# Editing an antibody against a bacterial transposon-transfer assisting protein

A helical isoleucine, touched by both antibody chains, marks this site on a bacterial transposon-transfer assisting protein. Tyrosines and leucines extend the nonpolar surface around it, and a glutamate-rich stretch lies alongside.

Target sequence: MNTFTNDEINLMCIYTTGTKDGLTDALTAMREYLEPEETELRDLTDSVLEKLEALSDEDFAKLELFPDFDE

Starting antibody Fv: VH: QVQLVQSGAEVKKPGASVKVSCKASGYTFTRRYIHWVRQAPGQGLEWMGYIYPGDGDTKYAQNFQDRVTMTRDTSISTAYMELSRLRSDDTAVYYCAREVRYLPMSKIDYWGQGTTVTVSS VL: DIVMSQSPSSLSASVGDRVTITCKSSQSINYEGRRIANLAWYQQKPGKSPKLLIYWVVFRKSGVPDRFSGSGSGTDFTLTISSLQPEDFATYYCQQAYSGYTFGQGTKLEIK

A model of the two together, with the target as the first chain:
């Protein structure tokens, strides 16, 4: 049960809104703008969406999708 | 197969205007931004502005704001860039390029072949 | 206006070399509170239009070979070619789209 690849983490960092549902909605919306030939980005997005669906909100909160806290 | 095909080379005198066309195919013309970028001989890329063909909204780079007009004709999927009051340092290759927006991000993914504009006395 | 400064302006390298090109912005171009930037790298061969290589700092456009990679955040960004090939002779440009649209001045790569 793990694990997001580096590319998946990078994609999540781009679109996160702070919650699993918010991230899912943002990625779903972005997916609608993909060109047919953008199969790699589509597959990456779908892989993230699938993994998010299987992930609890508690486990999602443990992901470090934001910069360090040392402001 | 996204394609942007530009009009042919132009030779102009100082003080004239030039209008370059960019015909789009392989995608829905009104749903993607078209940028114009120029490149003087031996120089880098200089952004001039964009148009959104869906509603005709434009944004121009500060240096060009008083001389450039970007328009489109959605019935023929064609964007236009007109540069007025030409001077010799406007000699360049002019490119159109498509931008896809996936807010908050975007990418400029396809470029036209370029149109050479020569301004000489 | 955000200025993008590339270095080096030109370089020569041999087939098989690892090449690094850097791009520095005059201010942070990270999207608010994140390690992301709307930063792209383009390849332009003589007489041709630019071709997108890398977008959003790290993502390769479809069809771009694995030897091309991007990295960086904030103000400092890097394009790396891990094993230089003869067809990589070109000029490379970075470009930001965080505030307006600006290109770096270009890096000309010559193959020995």

All structures here are computer models, and the binding outcomes are predicted from them rather than measured. Numbering runs sequentially along each chain. Binder residues are marked VH or VL, and unmarked residues belong to the target. Each mutant is compared with its parent, the best design so far.

## VH L103T

Q: Is predicted binding better after VH L103T in CDR-H3, or not?

A: Not better; it is about the same. Leucine only grazes Y15, as does the smaller, more polar threonine, so little seems to be at stake. The starting design remains the parent.

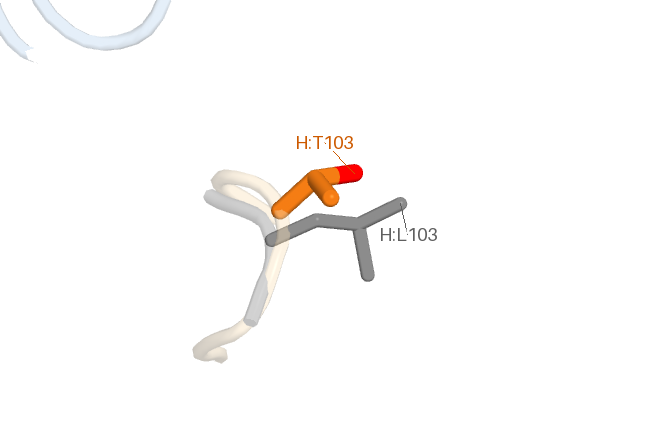
VH L103T, with the old side chain gray and the new one orange; target residues, blue in these close-ups, are too distant to appear here. In every panel, a dashed line is a polar contact in that particular model; a bond that most other predictions lack is treated as absent in the text.

## VH R31M and VH P104L

Q: Are VH R31M in CDR-H1 and VH P104L in CDR-H3 together predicted to strengthen or weaken binding?

A: Neither; predicted binding stays about level. Methionine gives up the arginine's faint contact with E32 and Y33, while leucine reaches I14 as well as the proline's partner, Y15. Other CDR-H3 contacts form, but VL Y55 and VL W56 lose their fit against L41, so gains and losses may cancel. Neither edit is kept.

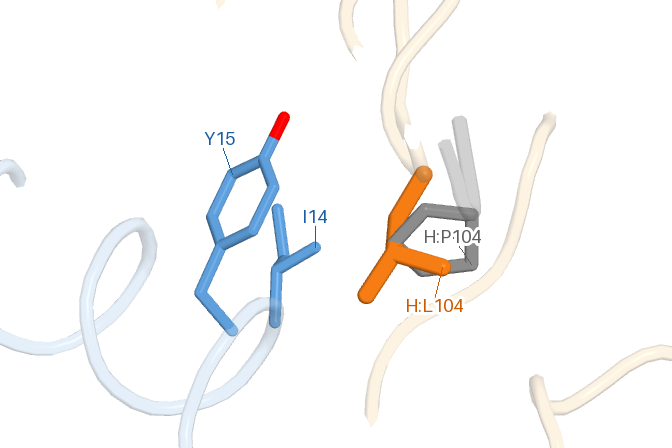
VH P104L beside target I14 and Y15.

## VH Y27F

Q: Would VH Y27F in CDR-H1 likely compromise the binder's hold?

A: Unlikely; the predicted hold is much the same. With or without its hydroxyl, the ring merely brushes E35. The parent stays.

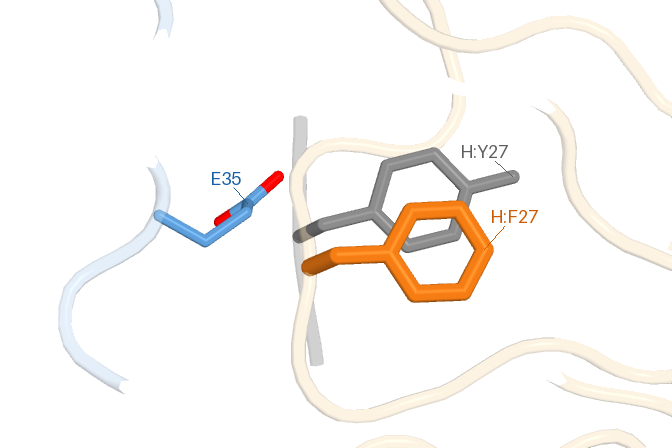
VH Y27F beside target E35.

## VL Y55F

Q: Does the framework edit VL Y55F strengthen the binder's grip?

A: No, modelled binding stays roughly where it was. Both rings rest against L41, which suggests that the nonpolar ring matters more than the hydroxyl. The edit is not kept.

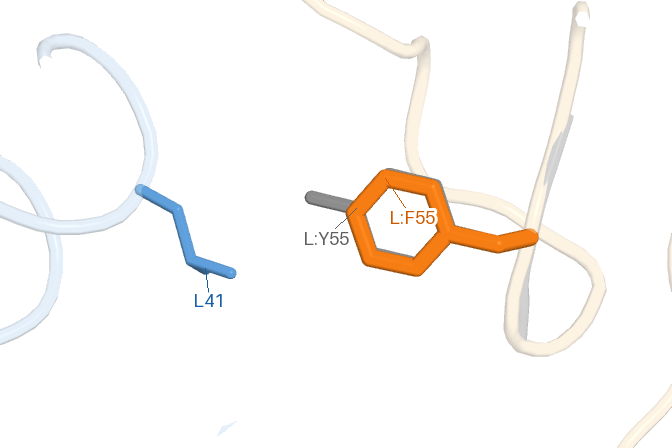
VL Y55F beside target L41.

## VL R34G and VL F59I

Q: What verdict describes the predicted effect on binding of VL R34G in CDR-L1 with VL F59I in CDR-L2?

A: Decline. In the parent, the arginine hydrogen-bonds to the backbone of I14 and T16, and the phenylalanine lies across N10, L11, I14 and L44. Glycine has no side chain to make those bonds, and isoleucine lacks a broad ring. The mutant cannot be placed reliably on the target, however, and neither edit can be singled out. Both are dropped.

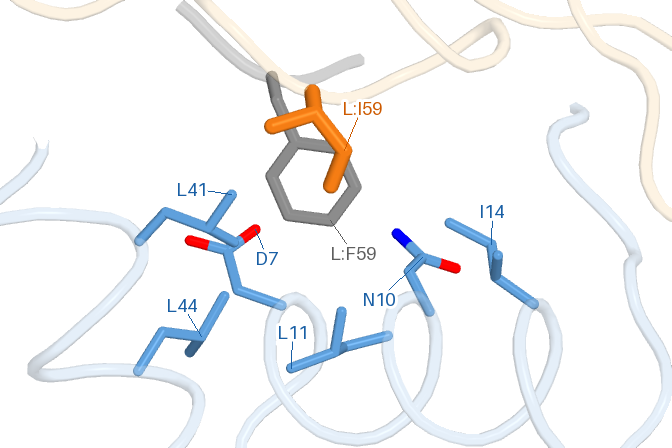
VL F59I among target N10, L11, I14 and L44.

## VL R34F and VL Y55K

Q: Is complex formation favored or disfavored by VL R34F with VL Y55K?

A: Strongly disfavored, in the prediction. Phenylalanine cannot replace the arginine's hydrogen bonds to I14 and T16, and lysine brings a charge where tyrosine meets the nonpolar L41. Either could be costly, but the modelled pose is too uncertain to show new contacts. The parent stays.

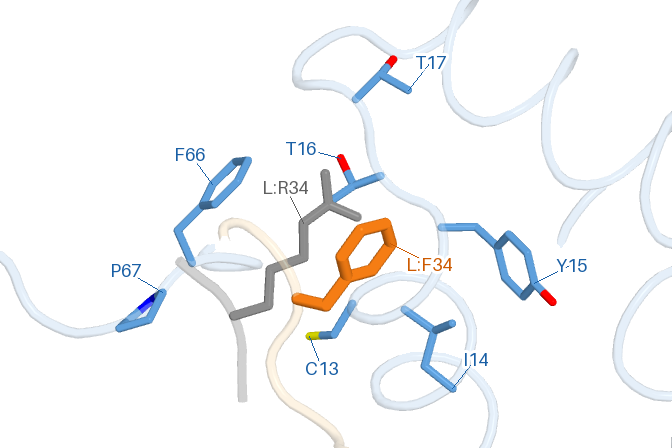
VL R34F, overlaid on the parent's pose, near target C13, I14, T16 and P67.

## VL R34L

Q: Is predicted binding better after VL R34L alone, or not?

A: Not better; it is worse. This time the loss traces to a single position. Leucine's side chain cannot donate hydrogen bonds to the I14 and T16 backbone, a plausible cause, though there is no dependable pose to confirm it. The arginine stays.

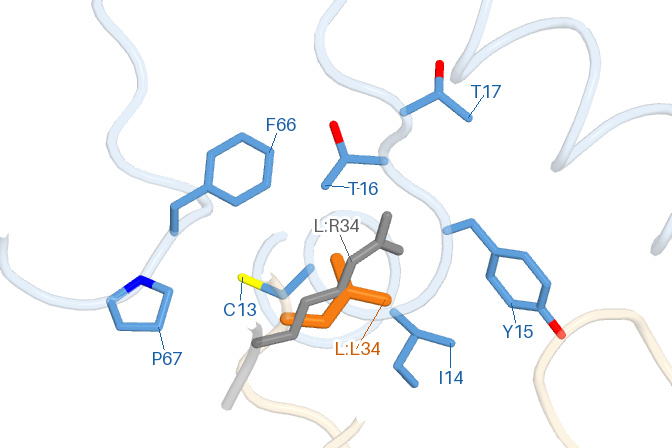
VL R34L, overlaid on the parent's pose, near target C13, I14, T16 and P67.

## VH R98K and VL R34G

Q: Is VH R98K in CDR-H3, paired with VL R34G, predicted to strengthen or weaken binding?

A: Neither; predicted binding hardly moves. Lysine preserves the salt bridge to E35, while glycine forfeits the backbone bonds to I14 and T16. VL R34 is therefore dispensable in this pairing, for reasons the contacts leave unclear. Elsewhere, VH V100 settles against E35, and the acidic VH D109 sits close to the similarly charged E35 and E37. Neither edit is kept.

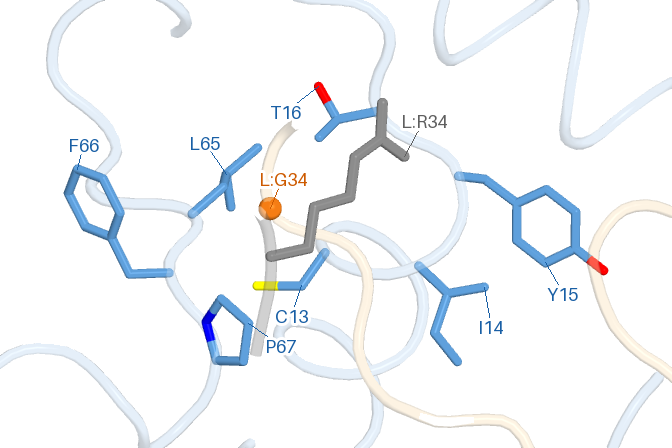
VL R34G near target C13, I14, T16 and P67.

## VH D109N and VL S62Q

Q: Would VH D109N in CDR-H3 with VL S62Q in CDR-L2 likely compromise the hold?

A: Unlikely; the hold is predicted to tighten. Where serine only skims E37 and E40, the longer glutamine hydrogen-bonds to the backbone of E37, T39 and E40 and to the T39 side chain, and leans on E40. Asparagine just reaches E35, whereas aspartate has no lasting contact, but removing a negative charge near glutamates may ease repulsion. This mutant cannot separate the two effects. Both edits enter the new parent.

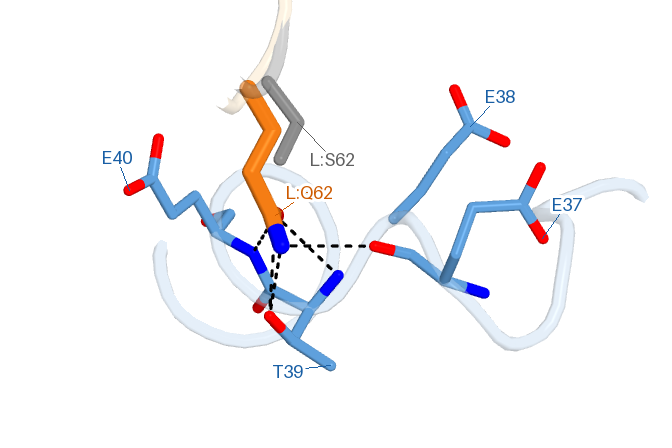
VL S62Q beside target E37, E38, T39 and E40.

## VL Y55W

Q: Does VL Y55W strengthen how the binder holds the target?

A: Yes, it strengthens predicted binding. Tryptophan meets L41 just as tyrosine does, and its larger ring may cover the leucine more fully. That fits the neutral result with phenylalanine and the poor result of the pair containing lysine. Meanwhile, VH M105 gains contact with Y15 and VL F59 loses L44. The edit is carried forward.

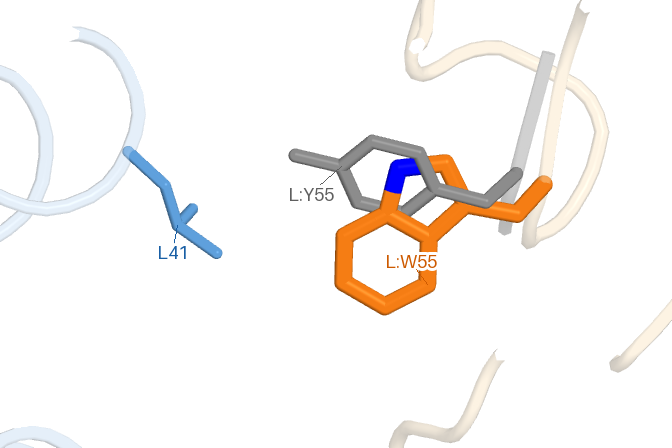
VL Y55W beside target L41.

## VH V100T

Q: What is the predicted binding consequence of VH V100T in CDR-H3?

A: None. Valine has a glancing contact with Y33, and the similarly shaped threonine finds no consistent partner. VH R32 also loses its hydrogen bond to the Y33 backbone, at no evident cost. The parent stays.

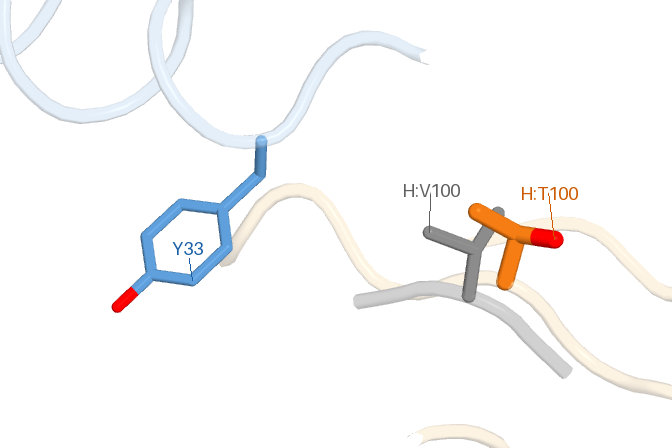
VH V100T beside target Y33.

## VH R32Q

Q: Is complex formation favored or disfavored by VH R32Q in CDR-H1?

A: Favored, according to the model. Arginine hydrogen-bonds to the Y33 backbone, whereas glutamine scarcely reaches E35. VL R34 gains contact with P67, but VL I36 loses P67 and F69, and VH Y110 loses its hydrogen bond to E37. These contacts do not explain the gain. The edit joins the parent.

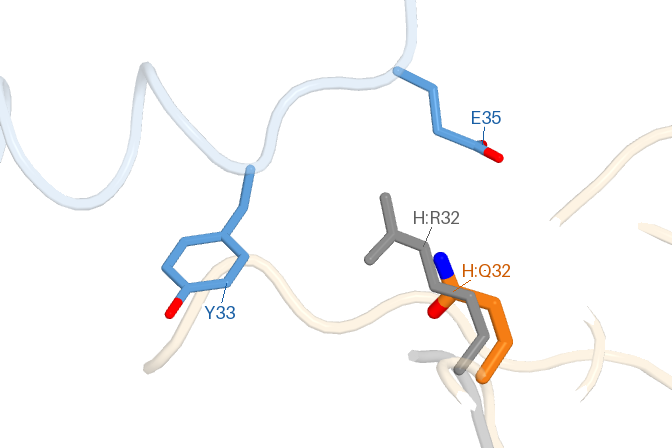
VH R32Q beside target Y33 and E35.

## VL Q62S and VL S99K

Q: Is predicted binding better after the reversion VL Q62S with VL S99K in CDR-L3, or not?

A: Not better; essentially unchanged. Serine replaces the glutamine's network with a hydrogen bond to E40, and neither residue at VL 99 engages the target steadily. A new hydrogen bond from VH Q32 to E35 and a salt bridge from VH R98 to E37 may compensate. Neither edit is kept.

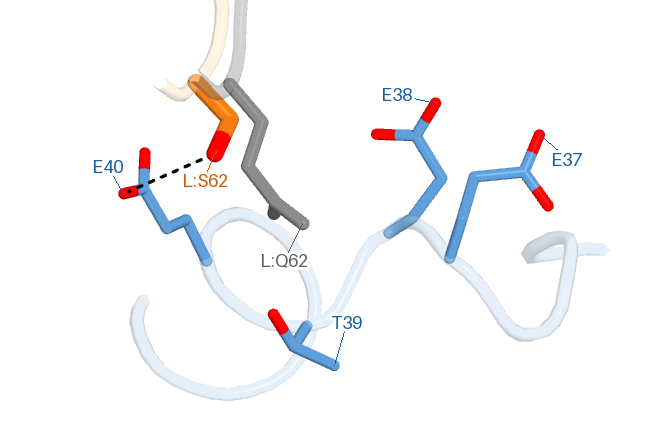
VL Q62S beside target E37, E38, T39 and E40.

## VH R98K and VL W56L

Q: Is VH R98K, paired with VL W56L in CDR-L2, predicted to strengthen or weaken binding?

A: It is predicted to weaken it greatly. Lysine retains the E35 salt bridge, but leucine hardly reaches I14, against which the tryptophan sits. VH Y102 also loses its bond to the E35 backbone. Because VH R98K is tolerated in an earlier pairing, the missing ring is the likelier cause, although neither edit is tested alone. Both are dropped.

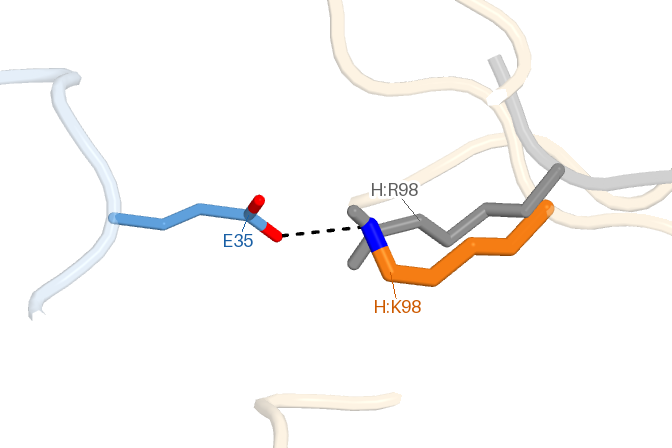
VH R98K beside target E35.

## VH N109V and VL I36L

Q: Would VH N109V, with VL I36L in CDR-L1, likely compromise the hold?

A: Unlikely; the computed hold stays about the same. Leucine keeps the isoleucine's contact with I14 and adds N10. Valine loses the asparagine's light touch on E35 but is also uncharged, consistent with VH 109 mainly needing to avoid a negative charge. The parent stays.

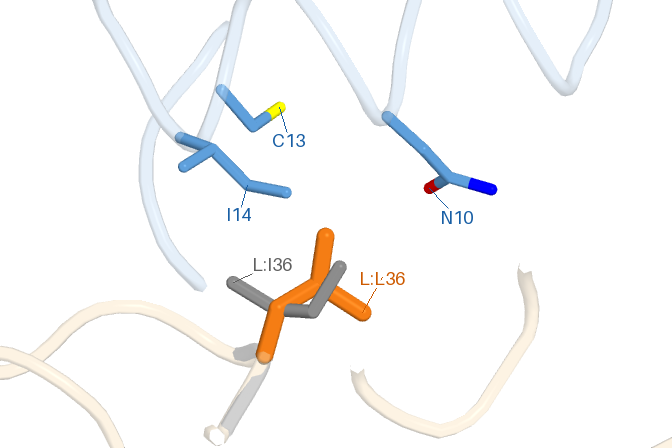
VL I36L beside target N10, C13 and I14.

## VL Q62S

Q: Does VL Q62S on its own strengthen the grip?

A: No, predicted binding stays roughly level. The glutamine's bonds along E37, T39 and E40 again give way to a serine bond with E40, while VH Q32 engages E35 and VH R98 reaches E37. This hints that VH D109N supplies much of the earlier paired gain, though the parent has since changed. Glutamine is retained.

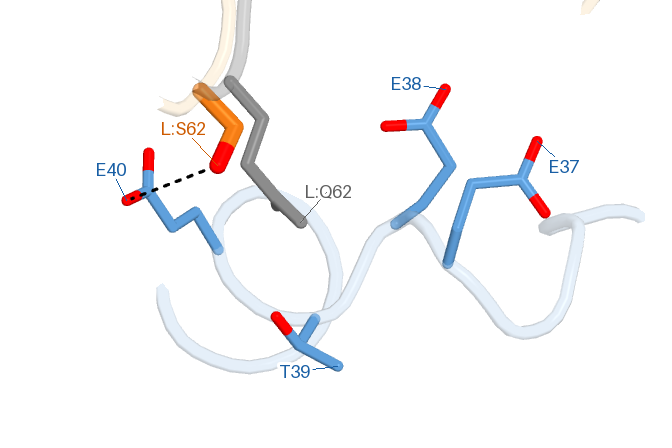
VL Q62S near target E37, E38, T39 and E40.

## VH Q32K and VH P104H

Q: What verdict sums up the predicted effect on binding of VH Q32K with VH P104H?

A: None. Lysine lies against E35, which glutamine only grazes, and histidine keeps the proline's contacts with I14 and Y15. VH L103 gains A29, M30 and Y33, while VH Y102 loses M30 and its bond to the E35 backbone, perhaps an even trade. Neither edit is kept.

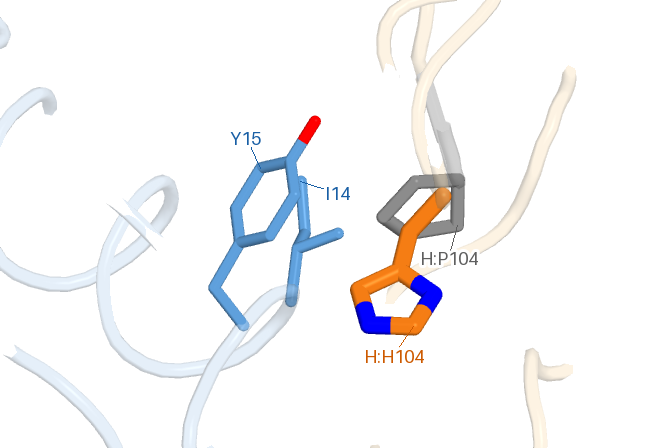
VH P104H beside target I14 and Y15.

## The resulting design and what the target wants

The best design overall is the parent formed by VH R32Q, which also carries VH D109N, VL Y55W and VL S62Q. Its predicted binding is far better than the starting design's, and its interface is modelled with confidence.

Final sequences: VH: QVQLVQSGAEVKKPGASVKVSCKASGYTFTRQYIHWVRQAPGQGLEWMGYIYPGDGDTKYAQNFQDRVTMTRDTSISTAYMELSRLRSDDTAVYYCAREVRYLPMSKINYWGQGTTVTVSS VL: DIVMSQSPSSLSASVGDRVTITCKSSQSINYEGRRIANLAWYQQKPGKSPKLLIWWVVFRKQGVPDRFSGSGSGTDFTLTISSLQPEDFATYYCQQAYSGYTFGQGTKLEIK

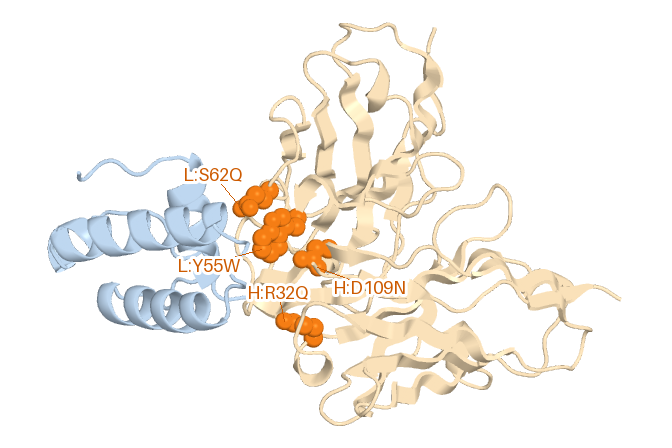
The whole final complex, with the target pale blue, the binder pale orange and side chains that differ from the start as orange spheres.

On the nonpolar surface, the predictions favor broad aromatic side chains: tryptophan at VL 55 against L41 and, judging from paired edits, VL W56 on I14 and VL F59 across N10, L11 and I14. VH P104, VH M105 and VL I36 also surround I14. VH Y102, never edited, spans M30, Y33, L34, E38 and L41. Arginine at VL 34 suits the backbone around I14, although glycine is tolerated in one pairing.

Along the acidic stretch, the favored design has salt bridges from VH R98 to E35 and from VH K107 to E38, an uncharged residue at VH 109, and a hydrogen-bonding side chain at VL 62, where glutamine and serine fare alike. More positive charge is not automatically better, since glutamine outperforms arginine at VH 32.

The predictions argue against bulky nonpolar residues at VL 34 and, less directly, against an acid at VH 109, lysine at VL 55, or aliphatic replacements for the rings at VL 56 and VL 59.